Side-chain swaps in a minibinder against a DUF1902 protein

Target, a DUF1902 domain-containing protein from Cyanobacteriota: MESSVYQVDAFWDEEVAVWVATSDDVPGLATEADTIEALSQKLRDMVPELLLSNHLISADYTGAIAVQLTSHRQELIEVAS

Starting minibinder, 70 residues: MYKFKVEIPGEGEIPFYADTEESVLRVFRKIRGKGAKLIIPKNESREKVLKVVKENKKEIEGIKLEVEEQ

Modelled complex:
Amino acid sequence: MESSVYQVDAFWDEEVAVWVATSDDVPGLATEADTIEALSQKLRDMVPELLLSNHLISADYTGAIAVQLTSHRQELIEVAS
Amino acid sequence: MYKFKVEIPGEGEIPFYADTEESVLRVFRKIRGKGAKLIIPKNESREKVLKVVKENKKEIEGIKLEVEEQ
Repeated sequence: MESSVYQVDAFWDEEVAVWVATSDDVPGLATEADTIEALSQKLRDMVPELLLSNHLISADYTGAIAVQLTSHRQELIEVAS
Repeated sequence: MYKFKVEIPGEGEIPFYADTEESVLRVFRKIRGKGAKLIIPKNESREKVLKVVKENKKEIEGIKLEVEEQ
């Protein structure tokens, strides 16, 4: 139960204006969303399925899955002149 | 949703679970040039993944394609 917290990193893709999720702890996760909230909602559906498919949790698992979602966004802020 | 596998030389088979066409294309772009093979499982995702491949042939260039028969 306390053995792991599944780390998911969200990176802002400025070209297409979405948060892109990546994770080494949840292999095969490929999703994006316009907001962190929307991304979090997608992870609720996708993370359990991927953990089952990768045999990281059993099919009869009934406990919680701890996910840490960390967002990364770099901005260039122009100083007015 | 899209379920498929990718085989990368030296890394083995990696299952993917993508929820949008754009997510699938991001995977294609990530594995392109690595000698990767896209493995389309014989399941409900087969037609969805094939549709993305058919509609985005430039994105699949350099990726080997295998459809599982089982």

The site centred on a target loop running from Pro27 to Glu32. It was flanked by a helix carrying Lys42, Met46, Glu49 and Leu50, and by a patch where acidic Asp13 lay near Val16, Val18 and Val20. All structures and binding outcomes here were computed, with no affinity measurements behind them.

In the starting design, the binder's second strand paired with that loop through backbone hydrogen bonds from Tyr17 to target Gly28 and Ala30. Binder Lys3 and Asp19 formed salt bridges to the target helix, while Glu22, Ser23 and Arg26, on the binder's first helix, gathered around target Glu32. Each trial was built on and compared with the current lead, initially this design.

Trial 1, Tyr17Val/Asp19Lys, lowered predicted affinity, and the variant had no reliable pose. Binder Tyr17 had rested against target Met46, Glu49 and Leu50, while Asp19, in the following loop, had hydrogen-bonded to target Thr31 and paired with Lys42. Valine offers less packing surface and lysine would meet a like charge, so either swap could have been responsible.

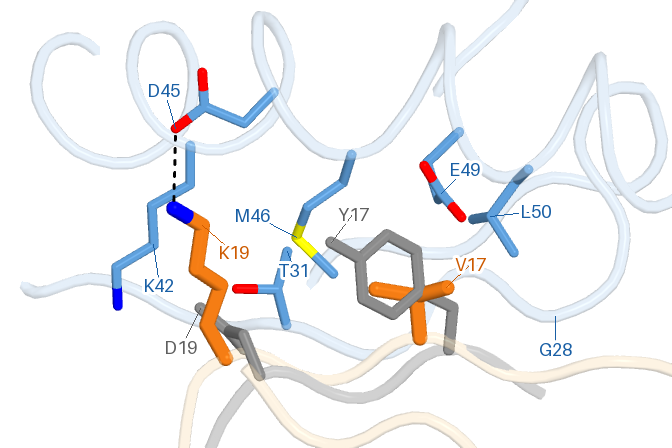
Tyr17Val/Asp19Lys, with old side chains in gray, new ones in orange, and target residues including Lys42, Met46 and Glu49 in blue. In every panel, a dashed line is a polar contact in that particular model; only those that persist from model to model count as bonds in the text.

Trial 2, Phe16Asp/Arg26Leu, gave a poorer predicted binder that could not be placed with confidence. Binder Phe16 had lain against target Gly28, and Arg26 had bridged target Asp13 and Glu32 while touching Val20. Leucine cannot form those salt bridges, and the aspartate added negative charge near an already acidic site.

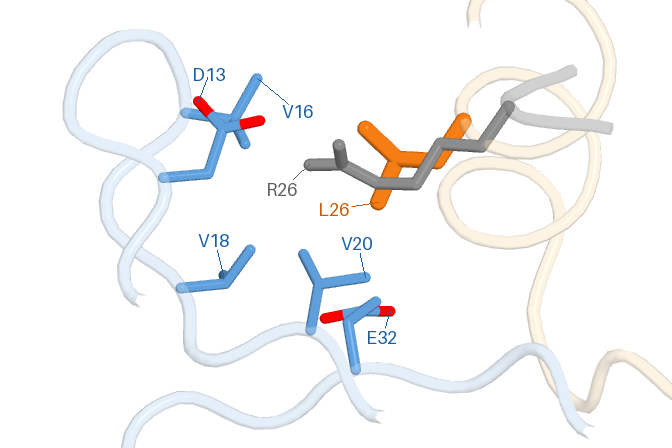
Arg26Leu beside target Asp13, Val20 and Glu32.

In trial 3, Tyr17His/Ser23Tyr made binding less likely, by the model. Binder Ser23 had sat close to the target loop, hydrogen-bonding to Glu32 and the Ala30 backbone. Tyrosine may have been too large there, and histidine less suited to target Met46 and Leu50, but there was no dependable pose to check.

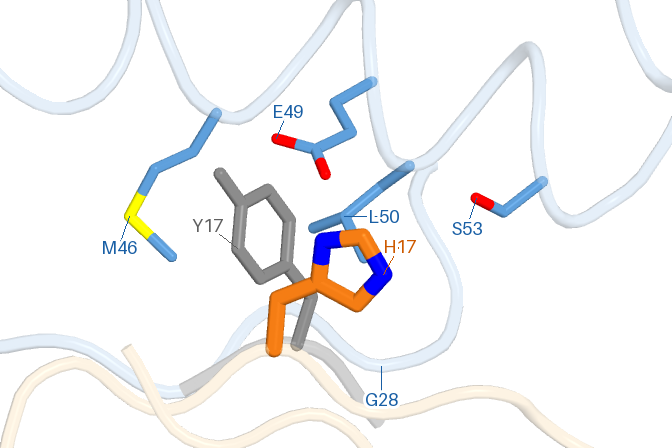
Tyr17His with target Met46, Glu49 and Leu50.

Trial 4 introduced Ala18Asp/Asp19Glu, which was expected to reduce affinity and left the binding mode uncertain. Binder Ala18, on the second strand, had only grazed target Ala30 and Met46. Aspartate would bring bulk and charge to that nonpolar spot, while the longer acid at position 19 might have altered the fit to target Thr31 and Lys42.

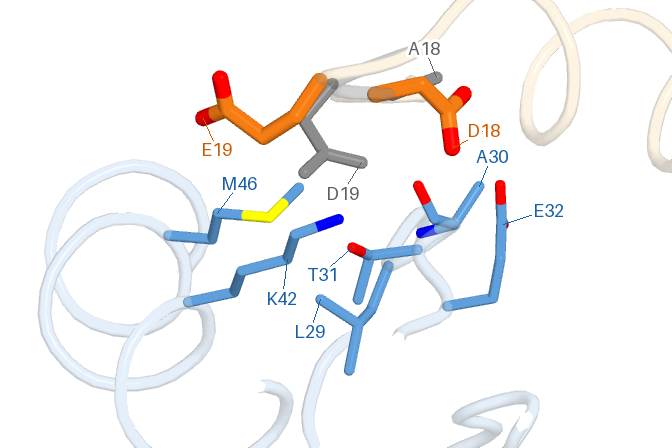
Ala18Asp/Asp19Glu laid onto the earlier design's pose, near target Ala30, Thr31, Lys42 and Met46.

With Phe16Trp/Arg26Pro in trial 5, predicted affinity was lower, and no convincing complex emerged. Proline could not replace the arginine's salt bridges to target Asp13 and Glu32, and it tends to disrupt helices. Any effect of the larger ring over target Gly28 could not be separated out.

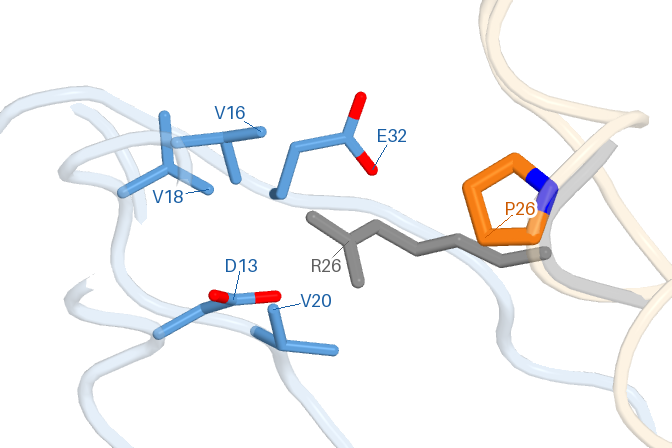
Arg26Pro overlaid on the earlier design's pose, with target Asp13, Val20 and Glu32.

Trial 6, Phe16Leu/Thr20Tyr, was less likely to bind, by the model. The swaps removed the ring lying on target Gly28 and the short loop residue that had hydrogen-bonded to target Glu32. Without a trustworthy pose, the cause remained open.

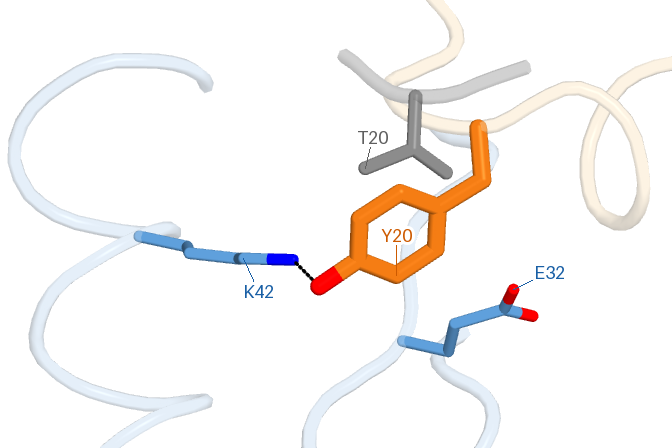
Thr20Tyr near target Glu32 and Lys42.

In trial 7, Glu22Arg made predicted affinity far higher, and the variant became the current lead. Binder Glu22 had pressed against target Glu32, acid against acid. Arginine formed a salt bridge with that residue and also reached target Val16, so turning repulsion into attraction probably explained the gain. Elsewhere, binder Met1 met target Met46, Ile14 met target Pro27, and Tyr17 hydrogen-bonded to target Ser53. Hydrogen bonds from binder Thr20 to target Glu32 and from Ser23 to the target backbone were lost.

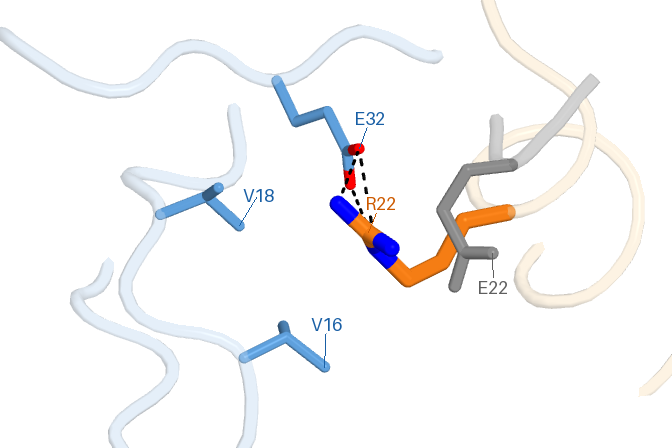
Glu22Arg with target Val16, Val18 and Glu32.

Trial 8, Ala18Val/Ser23Glu, produced a poorer predicted binder. Val18 rested on target Ala30, while Glu23 traded the serine's Ala30 contact for hydrogen bonds to target Thr31 and the Glu32 backbone and a salt bridge to Lys42. However, it also sat near the negative charge of Glu32, and binder Tyr17 lost its backbone pairing. Those costs apparently outweighed the new contacts.

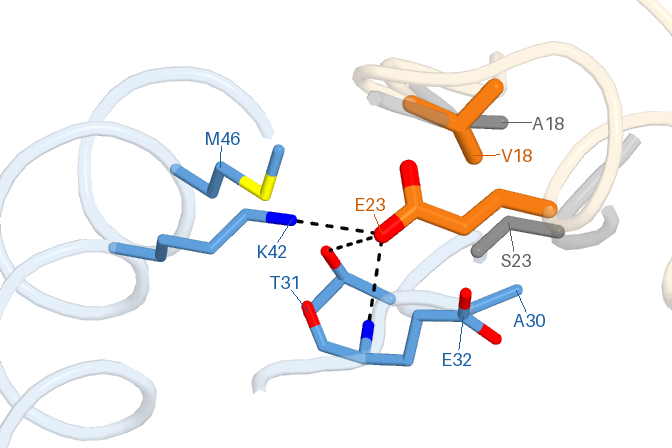
Ala18Val/Ser23Glu among target Ala30, Thr31, Glu32 and Lys42.

Trial 9, Met1Tyr/Phe16Asn, was expected to enhance affinity, and both swaps were carried forward. At the binder's N-terminus, Tyr1 made no lasting contact where methionine had touched target Met46, and Asn16 lay on target Gly28 as phenylalanine had. Binder Ala18 settled against target Ala30, and Tyr17 gained packing on target Met46 while losing its bond to Ser53. The strand may have seated better, though the swapped residues' own contacts did not explain the gain.

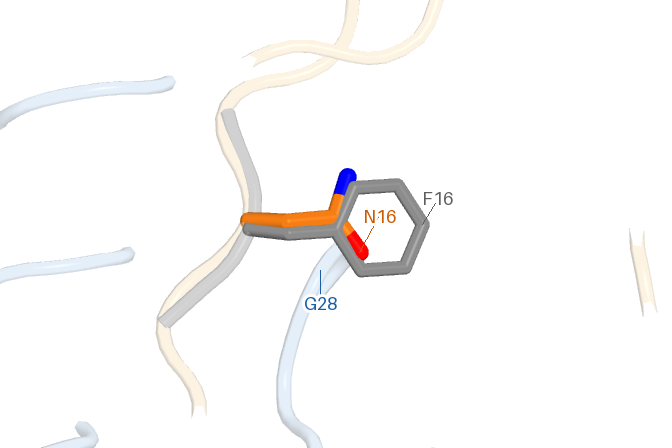
Phe16Asn next to target Gly28.

For Pro15Ala/Asp19Glu in trial 10, predicted affinity fell. Binder Pro15, on the second strand, had leaned on target Ser53 and Asn54, whereas alanine made a backbone hydrogen bond to Asn54. Glu19 kept the aspartate's bonds to target Ala30, Thr31 and Lys42, but binder Ala18 lost its packing on Ala30. Looser packing was a plausible cause.

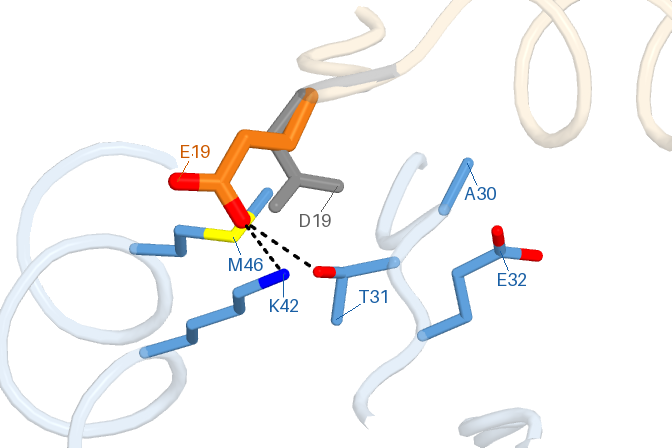
Asp19Glu with target Ala30, Thr31, Lys42 and Met46.

Trial 11 combined Pro15His/Ala18Val and was less likely to bind, by the model. His15 preserved the contacts with target Ser53 and Asn54 and added a backbone hydrogen bond, while Val18 only brushed the target. Binder Tyr17 and Asp19 both lost their backbone bonds to the target loop. The resemblance to trial 8 suggested that the branched valine disturbed the pairing.

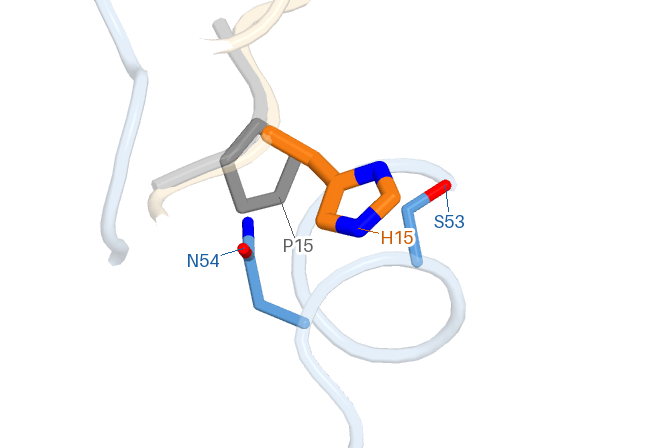
Pro15His beside target Ser53 and Asn54.

Trial 12, Arg22Ala/Ser23Arg, gave a far poorer predicted binder with no credible pose. Alanine gave up the side chain that had engaged target Glu32 and Val16. An arginine one position along did not compensate, perhaps because it lacked room where serine had fitted against target Ala30.

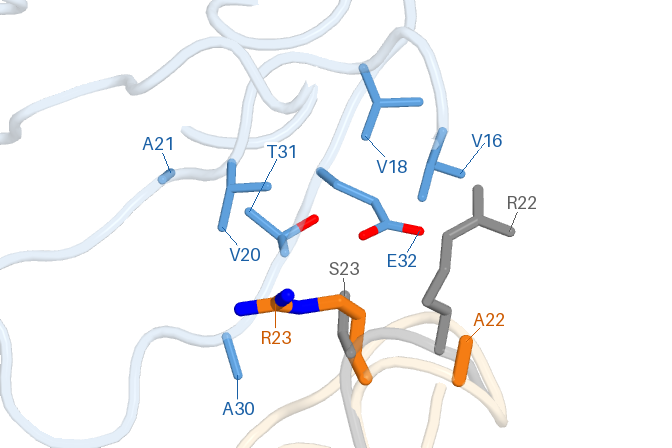
Arg22Ala/Ser23Arg with target Val16, Ala30 and Glu32.

In trial 13, Lys3Glu/Arg22Lys was expected to reduce affinity sharply. Reversing the charge on the binder's first strand removed the salt bridge to target Glu49. Lys22, although still positive, hardly reached target Glu32 and no longer touched Val16. Binder Asp19 also lost its backbone bond to target Ala30 and came near the like charge of Glu32. Lysine seemed an inadequate substitute for arginine, but its share of the loss was not isolated.

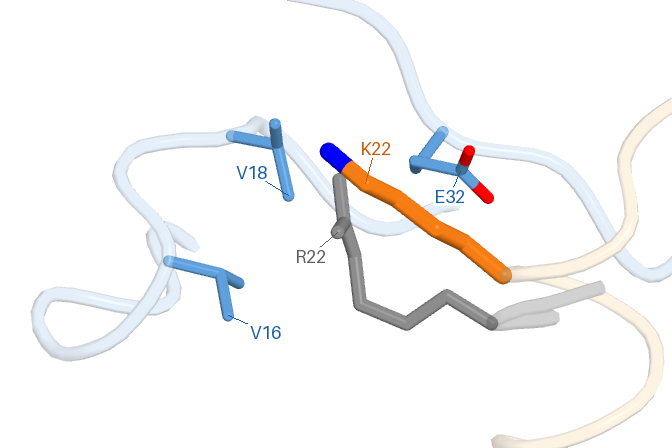
Arg22Lys near target Val16, Val18 and Glu32.

Trial 14 made the single swap Arg26His, and predicted affinity was much lower. Histidine still touched target Val20, but the salt bridges to Asp13 and Glu32 disappeared, and a regained hydrogen bond from binder Thr20 did not make up for them. Since histidine is shorter and mostly neutral, this pointed to a need for both reach and charge.

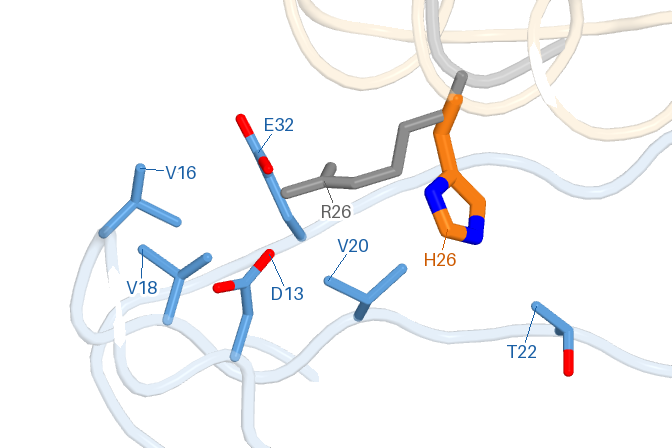
Arg26His with target Asp13, Val20 and Glu32.

Trial 15, Tyr17Ile/Arg26Tyr, was a poorer predicted binder. Ile17 retained the backbone pairing and the packing against target Met46, Glu49 and Leu50. Tyr26 stayed on target Val20 but offered only a hydrogen bond to Asp13 in place of the salt bridges. Given trial 14, the missing arginine was the likelier cause.

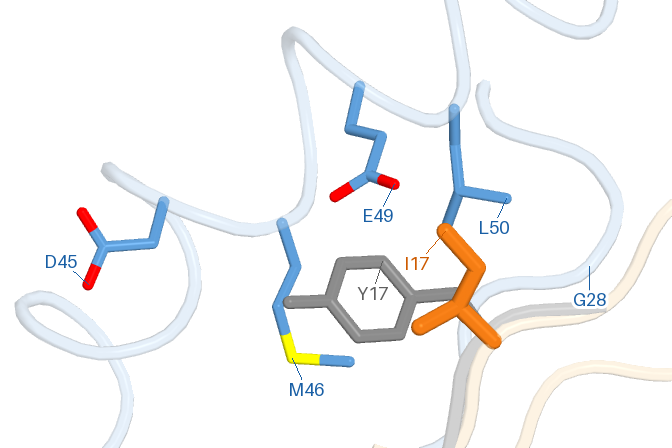
Tyr17Ile against target Met46, Glu49 and Leu50.

With Ala18Leu in trial 16, binding became far less likely, by the model. Leucine touched target Ala30 as alanine had, but binder Tyr17 lost its backbone bonds to target Gly28 and Ala30, and Asn16 came away from Gly28. The larger side chain probably propped the strand off the loop, consistent with both valine variants.

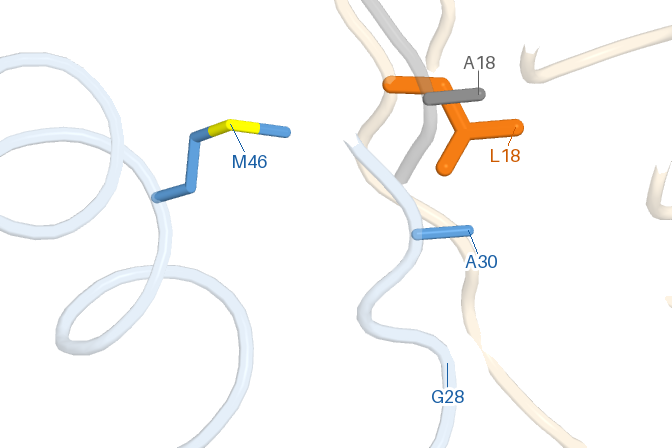
Ala18Leu among target Gly28, Ala30 and Met46.

Trial 17, Tyr17Trp/Arg22Trp, lowered predicted affinity greatly. Trp17 kept the tyrosine's contacts and extended to target Asp45, though binder Ala18 slipped off target Ala30 and Asp19 approached the like charge of target Glu32. Trp22 covered target Val16 and Glu32 without a salt bridge, suggesting that packing alone was not enough there.

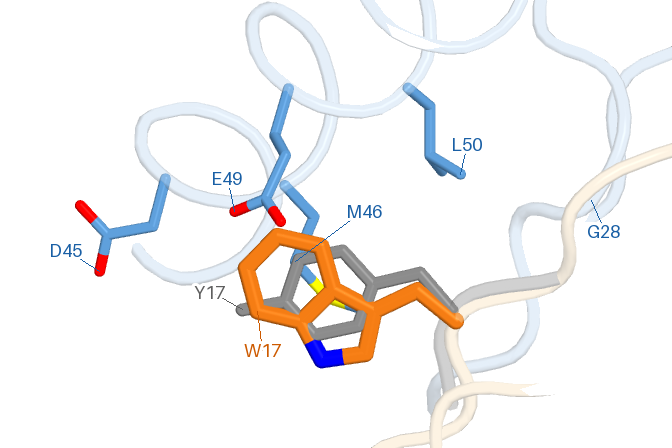
Tyr17Trp with target Asp45, Met46, Glu49 and Leu50.

Trial 18, Asn16Tyr/Tyr17Leu, gave a better predicted binder, which became the current lead. Tyr16 lay on target Gly28 as asparagine had, and Leu17 kept both the backbone pairing and the packing on target Met46, Glu49 and Leu50. Binder Tyr1 now touched target Met46, while Asp19 lost its backbone bond to target Ala30. A flat ring can cover an exposed glycine and leucine suits a nonpolar helix face, but such similar contacts did not reveal which swap helped.

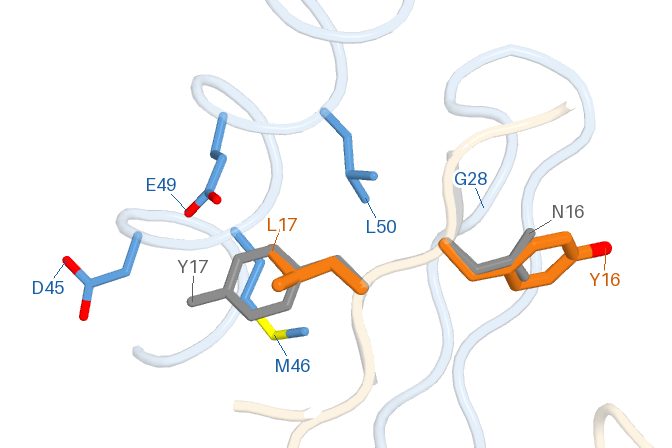
Asn16Tyr/Tyr17Leu with target Gly28, Met46, Glu49 and Leu50.

The best design overall came from trial 18. It differed from the start by Met1Tyr/Phe16Tyr/Tyr17Leu/Glu22Arg, had far higher predicted affinity, and formed a confidently modelled interface.

Final sequence: YYKFKVEIPGEGEIPYLADTERSVLRVFRKIRGKGAKLIIPKNESREKVLKVVKENKKEIEGIKLEVEEQ

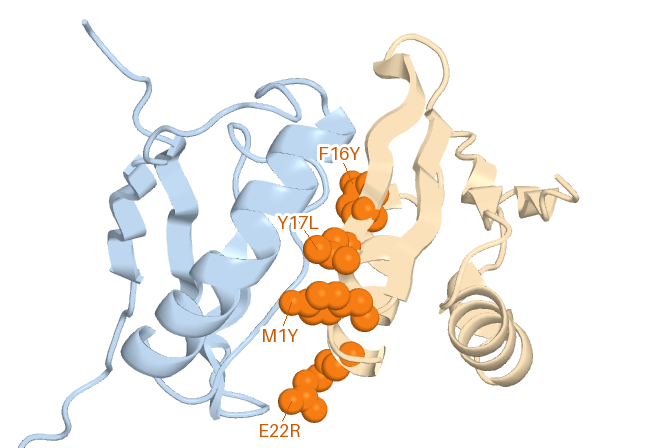
The whole final complex, with the target in pale blue, the binder in pale orange and the side chains that differ from the start as orange spheres.

Against this target, the predictions most clearly favored arginine at binder positions 22 and 26 and alanine at 18, each supported by a single swap. Arg22 paired with target Glu32 beside Val16, and Arg26 bridged target Asp13 and Glu32 over Val20. The small side chain at 18 appeared to let the backbone of residue 17 pair with target Gly28 and Ala30.

Evidence for the other positions came from combined swaps and was less direct. The predictions favored leucine or tyrosine at binder position 17 against target Met46 and Leu50, with Tyr16 over target Gly28 alongside Leu17 in the best combination. They also favored keeping Asp19 for target Thr31 and Lys42, Lys3 for target Glu49, Pro15 for target Ser53 and Asn54, and a small serine at 23. They argued against an acid at 22, replacing either arginine, adding bulk at 18 or 23, and gaining side-chain contacts at the expense of residue 17's backbone pairing.